# Designing a minibinder for a DUF2203 protein

Our target is a DUF2203 family protein from Chloroflexota.

Target sequence: MMESDQFTLDEANALVPWLAETFRKLELVRQEYVTLQERISDLAKRSGSDDETAQLAASAELLARQIEEAVEDILDRGIIVRDVAIGLVDFPSQREGREVYLCWIGGEERIDFWHETNRGFSHRERL

Starting binder: SAEREMRRALIRVFISPYPIPRRRVLRYFARRFPALPLSALREIAELLIRDPATALRRGRRLIARLARETGRDAVAPDQ

In silico complex, binder last:
């Protein structure tokens, strides 16, 4: 079931251009979403206008759905999403008979790193 | 489907620009999924706080288990 979602290095690298494009498209959407959420939070602290808060919430909802859709597309492929803002993902894979994660972050041209499933980006090792 | 709706709810919490208190996460899920028992809501909240990436990855399995436990109504039988 979950075990059928493992990637070879070649399979994961084939998805890198698509990941790069996906995160590139999301950068402006995410920046606007964060800005709206900060404004909504600020208005709530000041007991601001209910009408302005409702308008901002509706706009934020549209942006959240766009981000959700992109994240869903990544998850549907069996990829682990660690951080949307910096494009950090892991690919379940095999190395020497055990499960590992192939590691990619936005801006990298290909997958060159891996780490143990109980570790993260800061402990990744070159393939 | 209920599995898709749960995953969307998990993603919504995941993309929040600020930490959400455990109590608020529980309340959010209780409103969206009123048929879920409190133990299931606590499990979801704890996983989202401790390891949100795993919550997103394993949300289908969590929902499938919870659907079997609540097995009710027209929405539930197709889960």

The structures are computed, so take every effect on binding as a prediction, not a measurement.

## 1. Pro17→Ala, Arg60→Asp

We begin with the binder's Pro17, a loop residue resting on target Val34 and Gln37, and its Arg60, in helix 4, which has no lasting target contact. With alanine and aspartate in their places, the predicted binding outlook is strongly negative. No reliable bound arrangement emerges. Losing proline's rigid ring may loosen the loop, but we cannot separate that from the charge reversal.

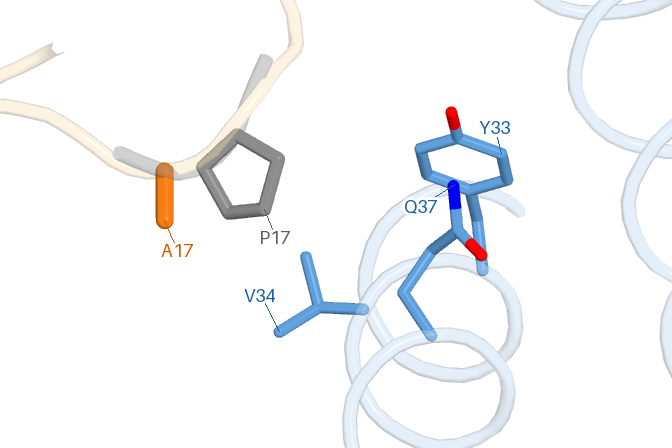
Pro17→Ala near target Tyr33, Val34 and Gln37, with the old side chain gray, the new one orange and target residues blue. Only one of the repeated predictions is pictured each time, with dashes for its possible hydrogen bonds; the text counts only contacts that most of the models share.

## 2. Arg7→Leu, Ile15→Met, Arg60→Ser

In helix 1, binder Arg7 lies against target Glu72 and Leu75 and forms a salt bridge with Asp76. Binder Ile15 meets target Tyr33, Ala64 and Ile67, while binder Arg60 has no partner. With these swaps, predicted binding comes out far weaker than for the reference, our best design so far. The binder finds no clear placement, perhaps because leucine cannot pair with an acid and methionine is floppier than isoleucine.

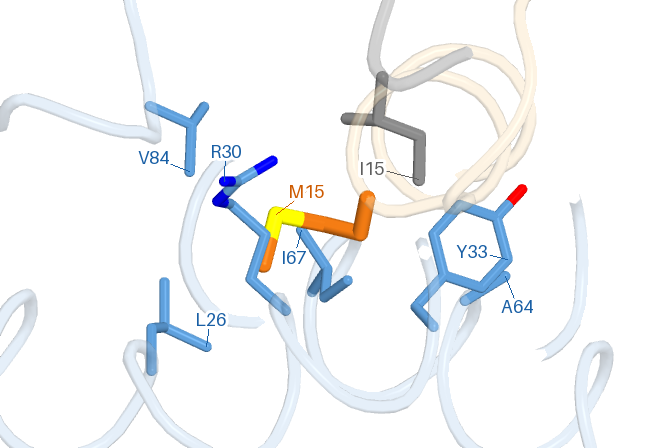
Ile15→Met, laid onto the reference pose, with target residues including Tyr33, Ala64 and Ile67.

## 3. Ile11→Val, Pro17→Trp, Leu56→Met

Now consider binder Ile11, in helix 1, nestled among target Glu68, Val71, Glu72 and Leu75. Binder Leu56 reaches that same leucine from helix 4, and binder Pro17 covers target Val34 and Gln37. The expected effect on affinity of swapping all three is severely detrimental. The bound position becomes uncertain. Valine may leave a gap and tryptophan may crowd the loop, though no swap is tested alone.

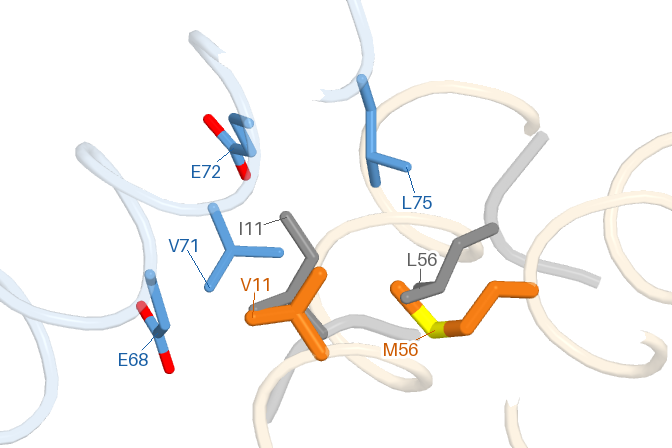
Ile11→Val and Leu56→Met with target Glu68, Val71, Glu72 and Leu75.

## 4. Arg22→Val, Ala64→Pro

Neither the binder's Arg22, in helix 2, nor its Ala64, in helix 4, holds on to the target. When these swaps are modeled, the complex is greatly destabilized, with no dependable geometry. Contacts don't explain this, but proline inside a helix breaks backbone hydrogen bonding, so the fold may suffer.

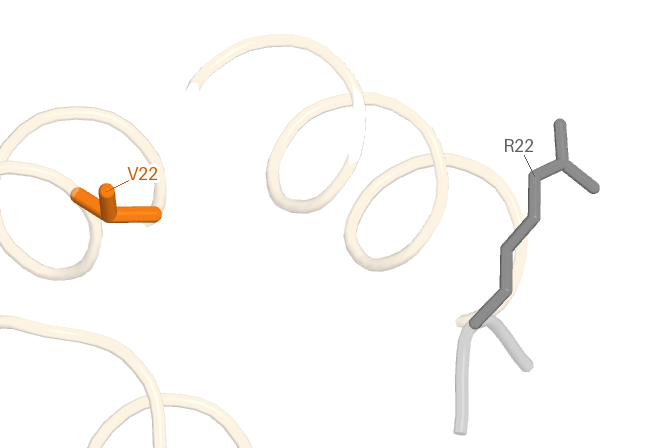
Arg22→Val, laid onto the reference pose, with no target residue near enough to draw.

## 5. Arg7→Ile, Ile11→Gln, Tyr18→Leu

Binder Arg7 and Ile11 both lean on target Glu72 and Leu75, while Tyr18, in the binder's loop, only grazes target Gln37. Carrying these swaps, the binder is predicted to be badly impaired relative to the reference. It cannot be placed with confidence. Plausibly it misses the bridge to target Asp76, and polar glutamine suits a greasy patch poorly.

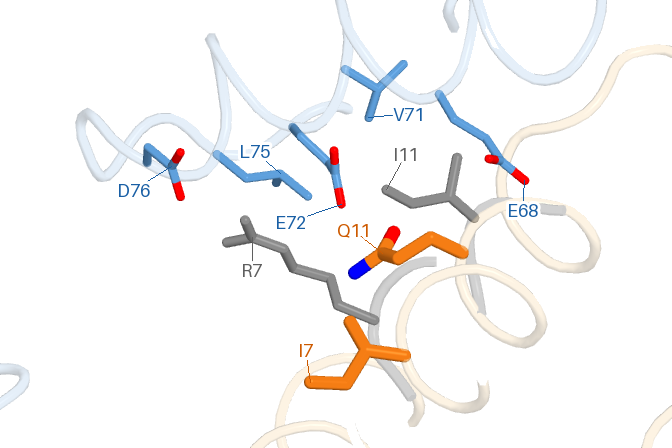
Ile11→Gln and Arg7→Ile, laid onto the reference pose, with target Glu68, Val71, Glu72, Leu75 and Asp76.

## 6. Arg8→Asp

Here is a single swap in helix 1, where binder Arg8 lies along target Glu72 and pairs with its charge. The computed outlook for binding is sharply negative, and no convincing complex forms. The likely reason is that attraction becomes repulsion: aspartate puts a negative charge beside an acidic stretch of target helix.

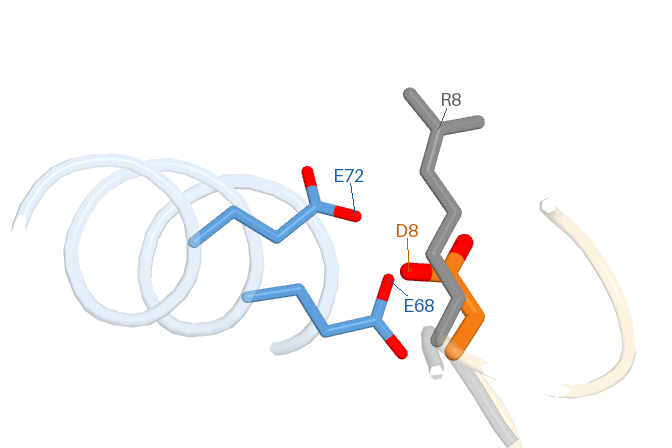
Arg8→Asp, laid onto the reference pose, with target Glu68 and Glu72.

## 7. Ile11→Gly

What if we remove the side chain of binder Ile11, which sits on target Val71, Leu75 and the neighboring glutamates? With glycine, modeled binding comes out much weaker than for the reference. The binder has no well-defined seat, and this time position 11 alone is responsible. Glycine probably costs both hydrophobic packing and helix stability.

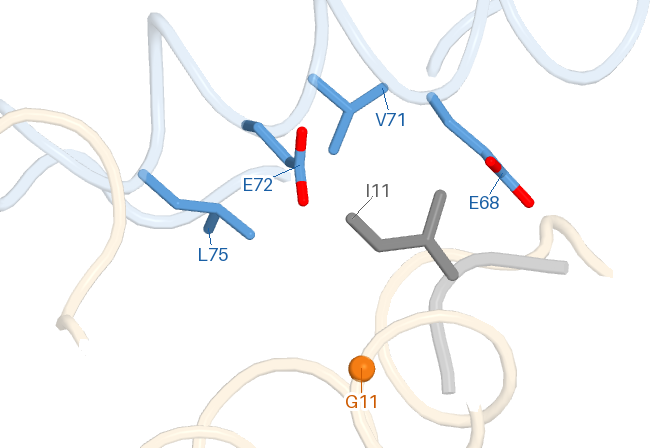
Ile11→Gly, laid onto the reference pose, with target Glu68, Val71, Glu72 and Leu75.

## 8. Ile11→Phe, Ile15→Gln, Arg57→Ala

Both binder isoleucines press on the target helix bearing Ile67 and Val71. Binder Arg57, in helix 4, rests on target Ile80 and hydrogen-bonds to Tyr101. The predicted effect on affinity is heavily detrimental, and no trustworthy arrangement remains. Extra bulk at 11, polarity at 15 and lost reach at 57 could each contribute.

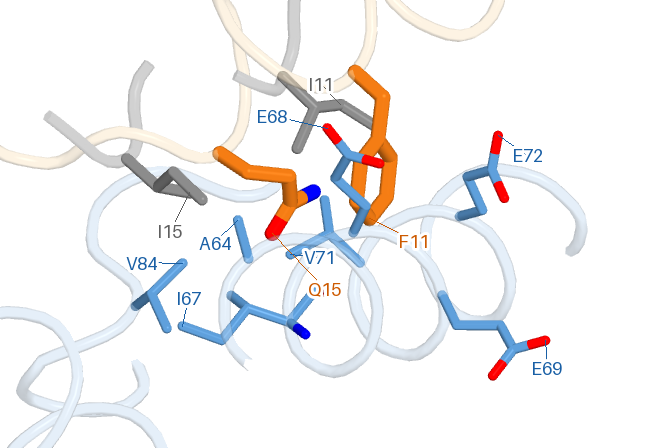
Ile11→Phe and Ile15→Gln, laid onto the reference pose, with target residues including Ala64, Ile67, Glu68 and Val71.

## 9. Leu56→Phe

Binder Leu56 touches target Leu75. When phenylalanine is modeled in its place, the complex is destabilized. The ring still meets that leucine, and binder Arg12 even sheds its close approach to the like-charged target Arg65. So the contacts don't explain the loss; perhaps the flat ring fits less snugly.

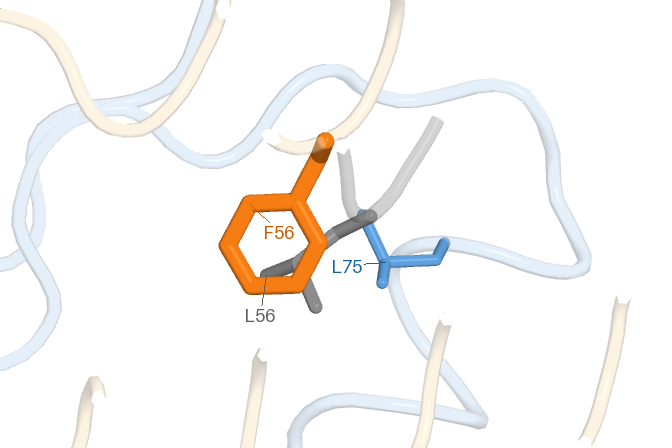
Leu56→Phe beside target Leu75.

## 10. Arg7→Asn, Phe14→Ile, Arg57→Gln

Binder Phe14, in helix 1, covers target Val81 and Val84, while the two binder arginines reach target Asp76 and Tyr101, respectively. Carrying these swaps, the binder is expected to bind less well than the reference.

Its Asn7 merely brushes target Glu72 and Leu75, its Gln57 skims target Ile80, and its Ile14 makes no consistent contact. Binder Arg8 gains packing against target Glu68, but binder Ile11 loses target Glu72 and Leu75. The smaller side chains seem unable to span the gap.

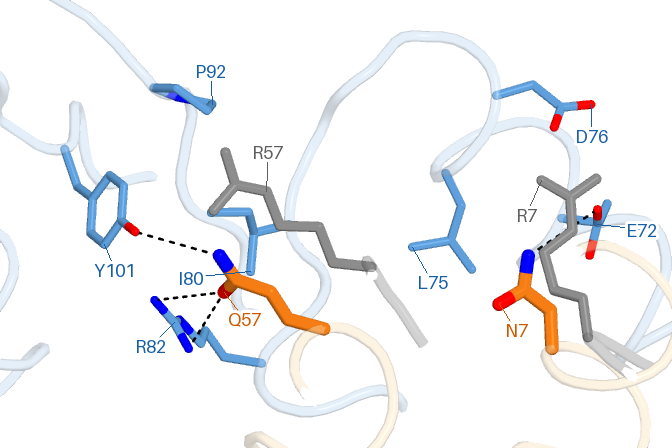
Arg7→Asn and Arg57→Gln with target residues including Glu72, Leu75, Asp76, Ile80 and Tyr101.

## 11. Tyr18→Arg

Back in the binder's loop, Tyr18 only just reaches target Gln37. With arginine, the predicted binding outlook is positive, and this design becomes the reference. Binder Arg18 lightly touches target Glu38 and Ser41. No salt bridge appears, but a positive charge near that glutamate may supply a loose attraction.

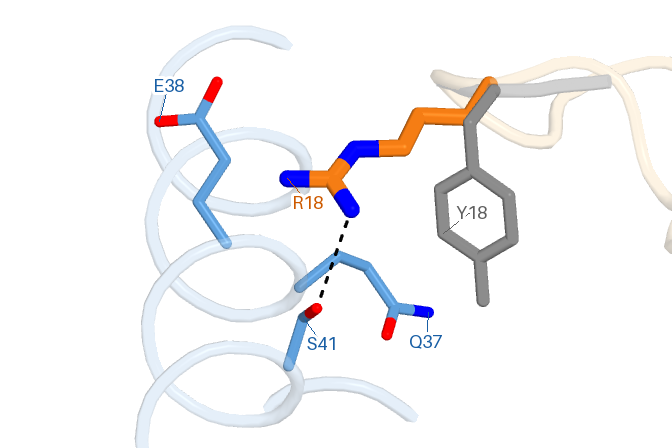
Tyr18→Arg with target Gln37, Glu38 and Ser41.

## 12. Arg4→His, Arg8→Lys, Phe14→Tyr

Along helix 1, binder Arg4 now grazes target Glu72, binder Arg8 bridges to it, and binder Phe14 sits on target Val81 and Val84. The computed effect of these swaps on affinity is strongly detrimental. We get no credible placement, although the chemistry changes only modestly. Tyrosine's hydroxyl may be unwelcome against the valines, and lysine may not reproduce arginine's broad grip.

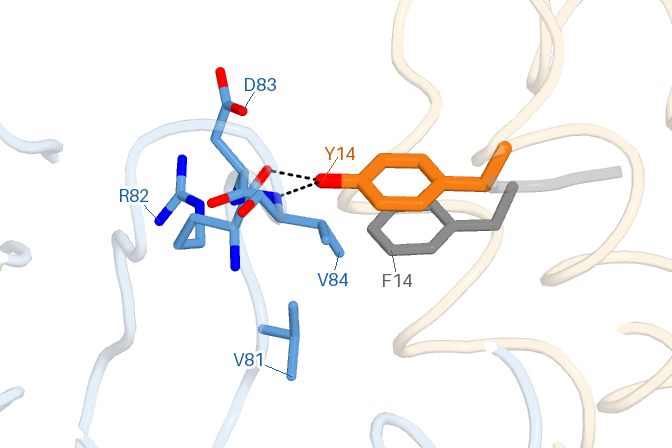
Phe14→Tyr with target Val81, Arg82, Asp83 and Val84.

## 13. Ala2→Arg, Ala64→Gly, Ala74→Asn

These binder alanines lie in helix 1, helix 4 and a loop, none in sustained contact with the target. When the swaps are modeled, the complex is stabilized, so all three join Arg18 in the reference.

The new residues make no firm contact either, but salt bridges appear between binder Arg4 and target Glu72, and between binder Arg57 and target Glu99. A small repositioning or the added positive charge might help; we cannot credit any one swap.

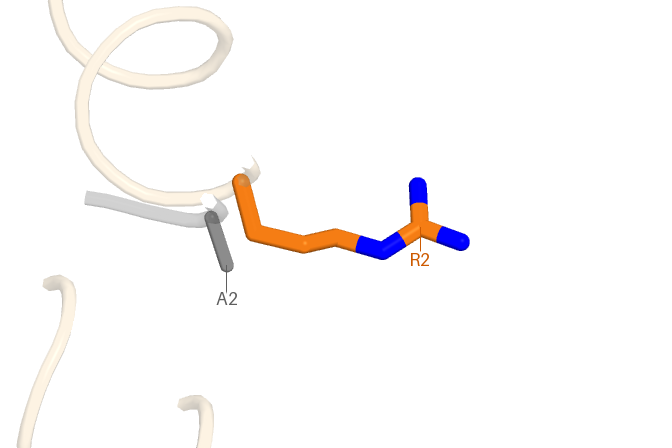
Ala2→Arg, with no target residue close enough to show.

## 14. Arg42→Ala, Ile49→Gly, Pro52→Asp

Binder Arg42 and Ile49 belong to helix 3 and Pro52 to helix 4, and none steadily engages the target. Carrying these swaps, the binder is greatly impaired in predicted binding. Its position is unresolved. Lost contacts offer no explanation, but replacing the isoleucine or proline could disturb the fold where these helices meet.

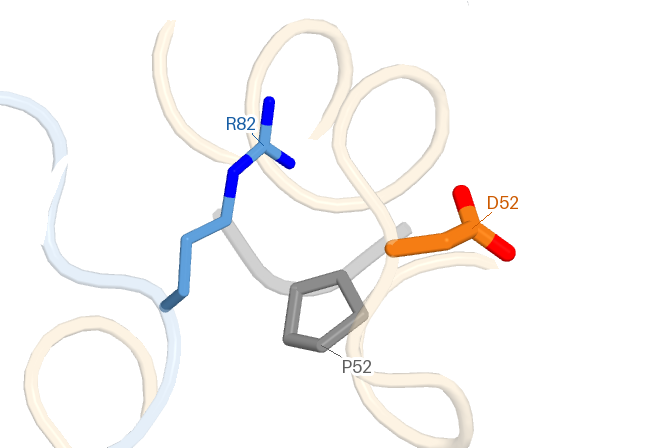
Pro52→Asp, laid onto the reference pose, near target Arg82.

## 15. Ile11→Phe, Arg57→Tyr

Binder Ile11 occupies the patch around target Val71, and binder Arg57 now engages target Ile80, Glu99 and Tyr101. With aromatic rings at both positions, the modeled binding outlook is very negative. No bound arrangement is reliable. Phenylalanine may be too bulky, as we suspected in design 8, but both designs also remove Arg57.

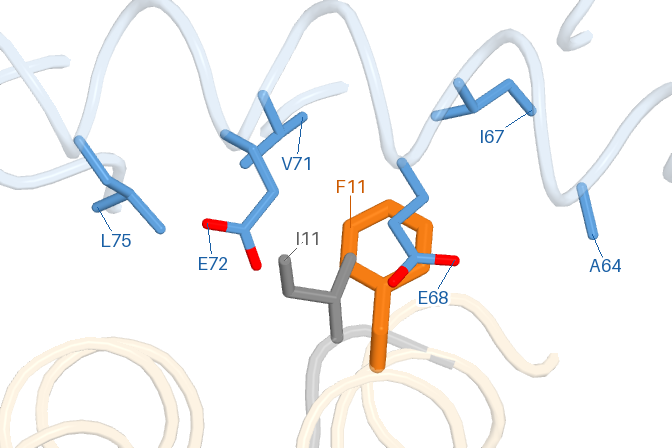
Ile11→Phe with target residues including Glu68, Val71, Glu72 and Leu75.

## 16. Ala35→Asp, Arg42→Ala

Binder Ala35, in a loop, and Arg42, in helix 3, have no regular target partners. With these swaps, predicted binding comes out stronger than for the reference, and we carry both forward.

Neither new residue engages the target, and the salt bridges gained in design 13 disappear, so contacts don't explain the gain. Those bridges appear dispensable, and Arg42→Ala now looks an unlikely sole cause of the loss in design 14.

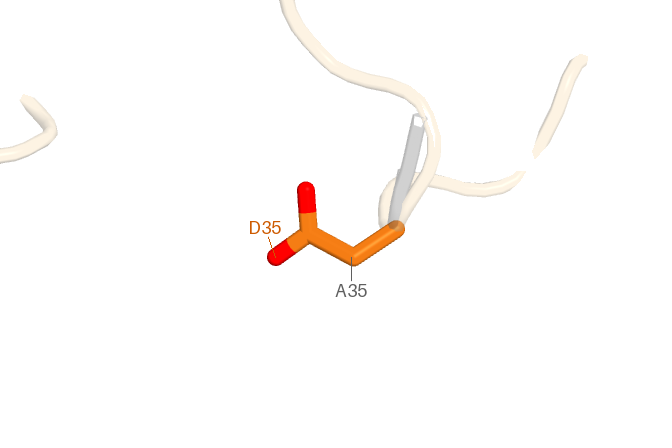
Ala35→Asp, with no target residue within drawing range.

## 17. Leu47→Val, Ala67→Gly

Binder Leu47, in helix 3, and Ala67, in helix 4, also lack persistent target contacts. The expected effect on affinity of trimming both is severely detrimental. Their replacements gain no contacts, so the cause is probably indirect: both favor helices less than the residues they replace.

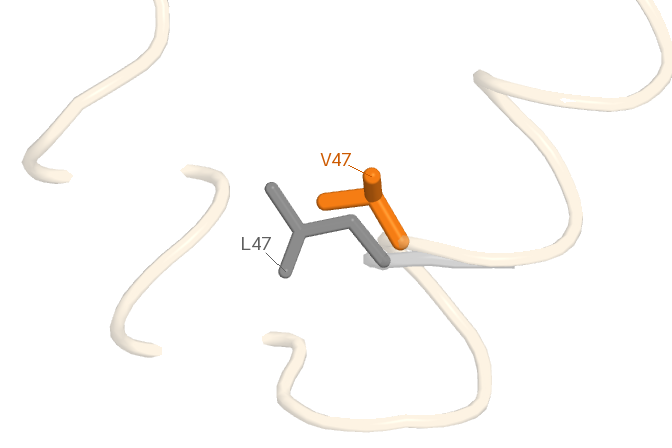
Leu47→Val, with no target residue near enough to appear.

## 18. Phe14→Leu, Pro19→Ala, Glu69→Leu

Binder Phe14 lies over target Val81 and Val84, while the binder's Pro19, in a loop, and Glu69, in helix 4, have no stable target contact. When these swaps are modeled, the complex is greatly destabilized. Binder Leu14 fails to hold the valines, and binder Pro17 loses a contact it had acquired with target Tyr33. As in design 10, losing the aromatic ring is a plausible cause, though other swaps accompany it.

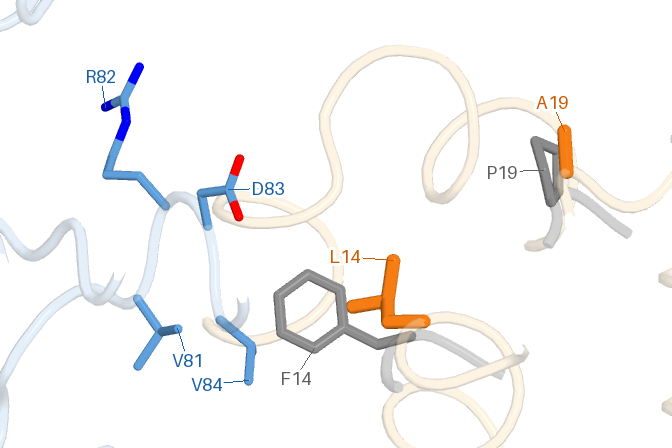
Phe14→Leu and Pro19→Ala with target Val81, Arg82, Asp83 and Val84.

## What this target wants

Our best is design 16, predicted to bind far better than the start. It carries Ala2→Arg, Tyr18→Arg, Ala35→Asp, Arg42→Ala, Ala64→Gly and Ala74→Asn.

Final binder: SREREMRRALIRVFISPRPIPRRRVLRYFARRFPDLPLSALAEIAELLIRDPATALRRGRRLIGRLARETGRDNVAPDQ

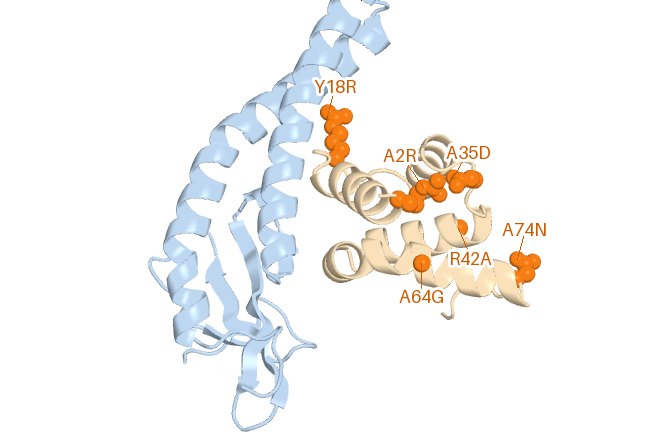
The final complex, with the target pale blue, the binder pale orange and side chains that differ from the start as orange spheres.

The predictions favor a closely fitted hydrophobic stripe on binder helix 1: its Ile11 on target Val71 and Leu75, its Phe14 on target Val81 and Val84, and its Ile15 on target Tyr33, Ala64 and Ile67. Alongside, they favor long, positive side chains, with binder Arg7, Arg8 and Arg12 pairing with the target's acidic row of Glu61, Glu68, Glu72 and Asp76.

At one edge, they favor binder Pro17 against target Tyr33, Val34 and Gln37, followed by arginine at 18. From helix 4, binder Ala53 meets target Arg82, binder Leu56 meets target Leu75, and binder Arg57 reaches target Ile80 and Tyr101.

Single swaps argue against aspartate at binder position 8, glycine at 11 and phenylalanine at 56. Combined swaps argue, less certainly, against resizing the hydrophobic stripe, making it polar or shortening the contacting arginines. Away from the interface there is room for predicted gains, but proline or glycine in a helix calls for caution: of those swaps, only Ala64→Gly appears in a design the predictions favor.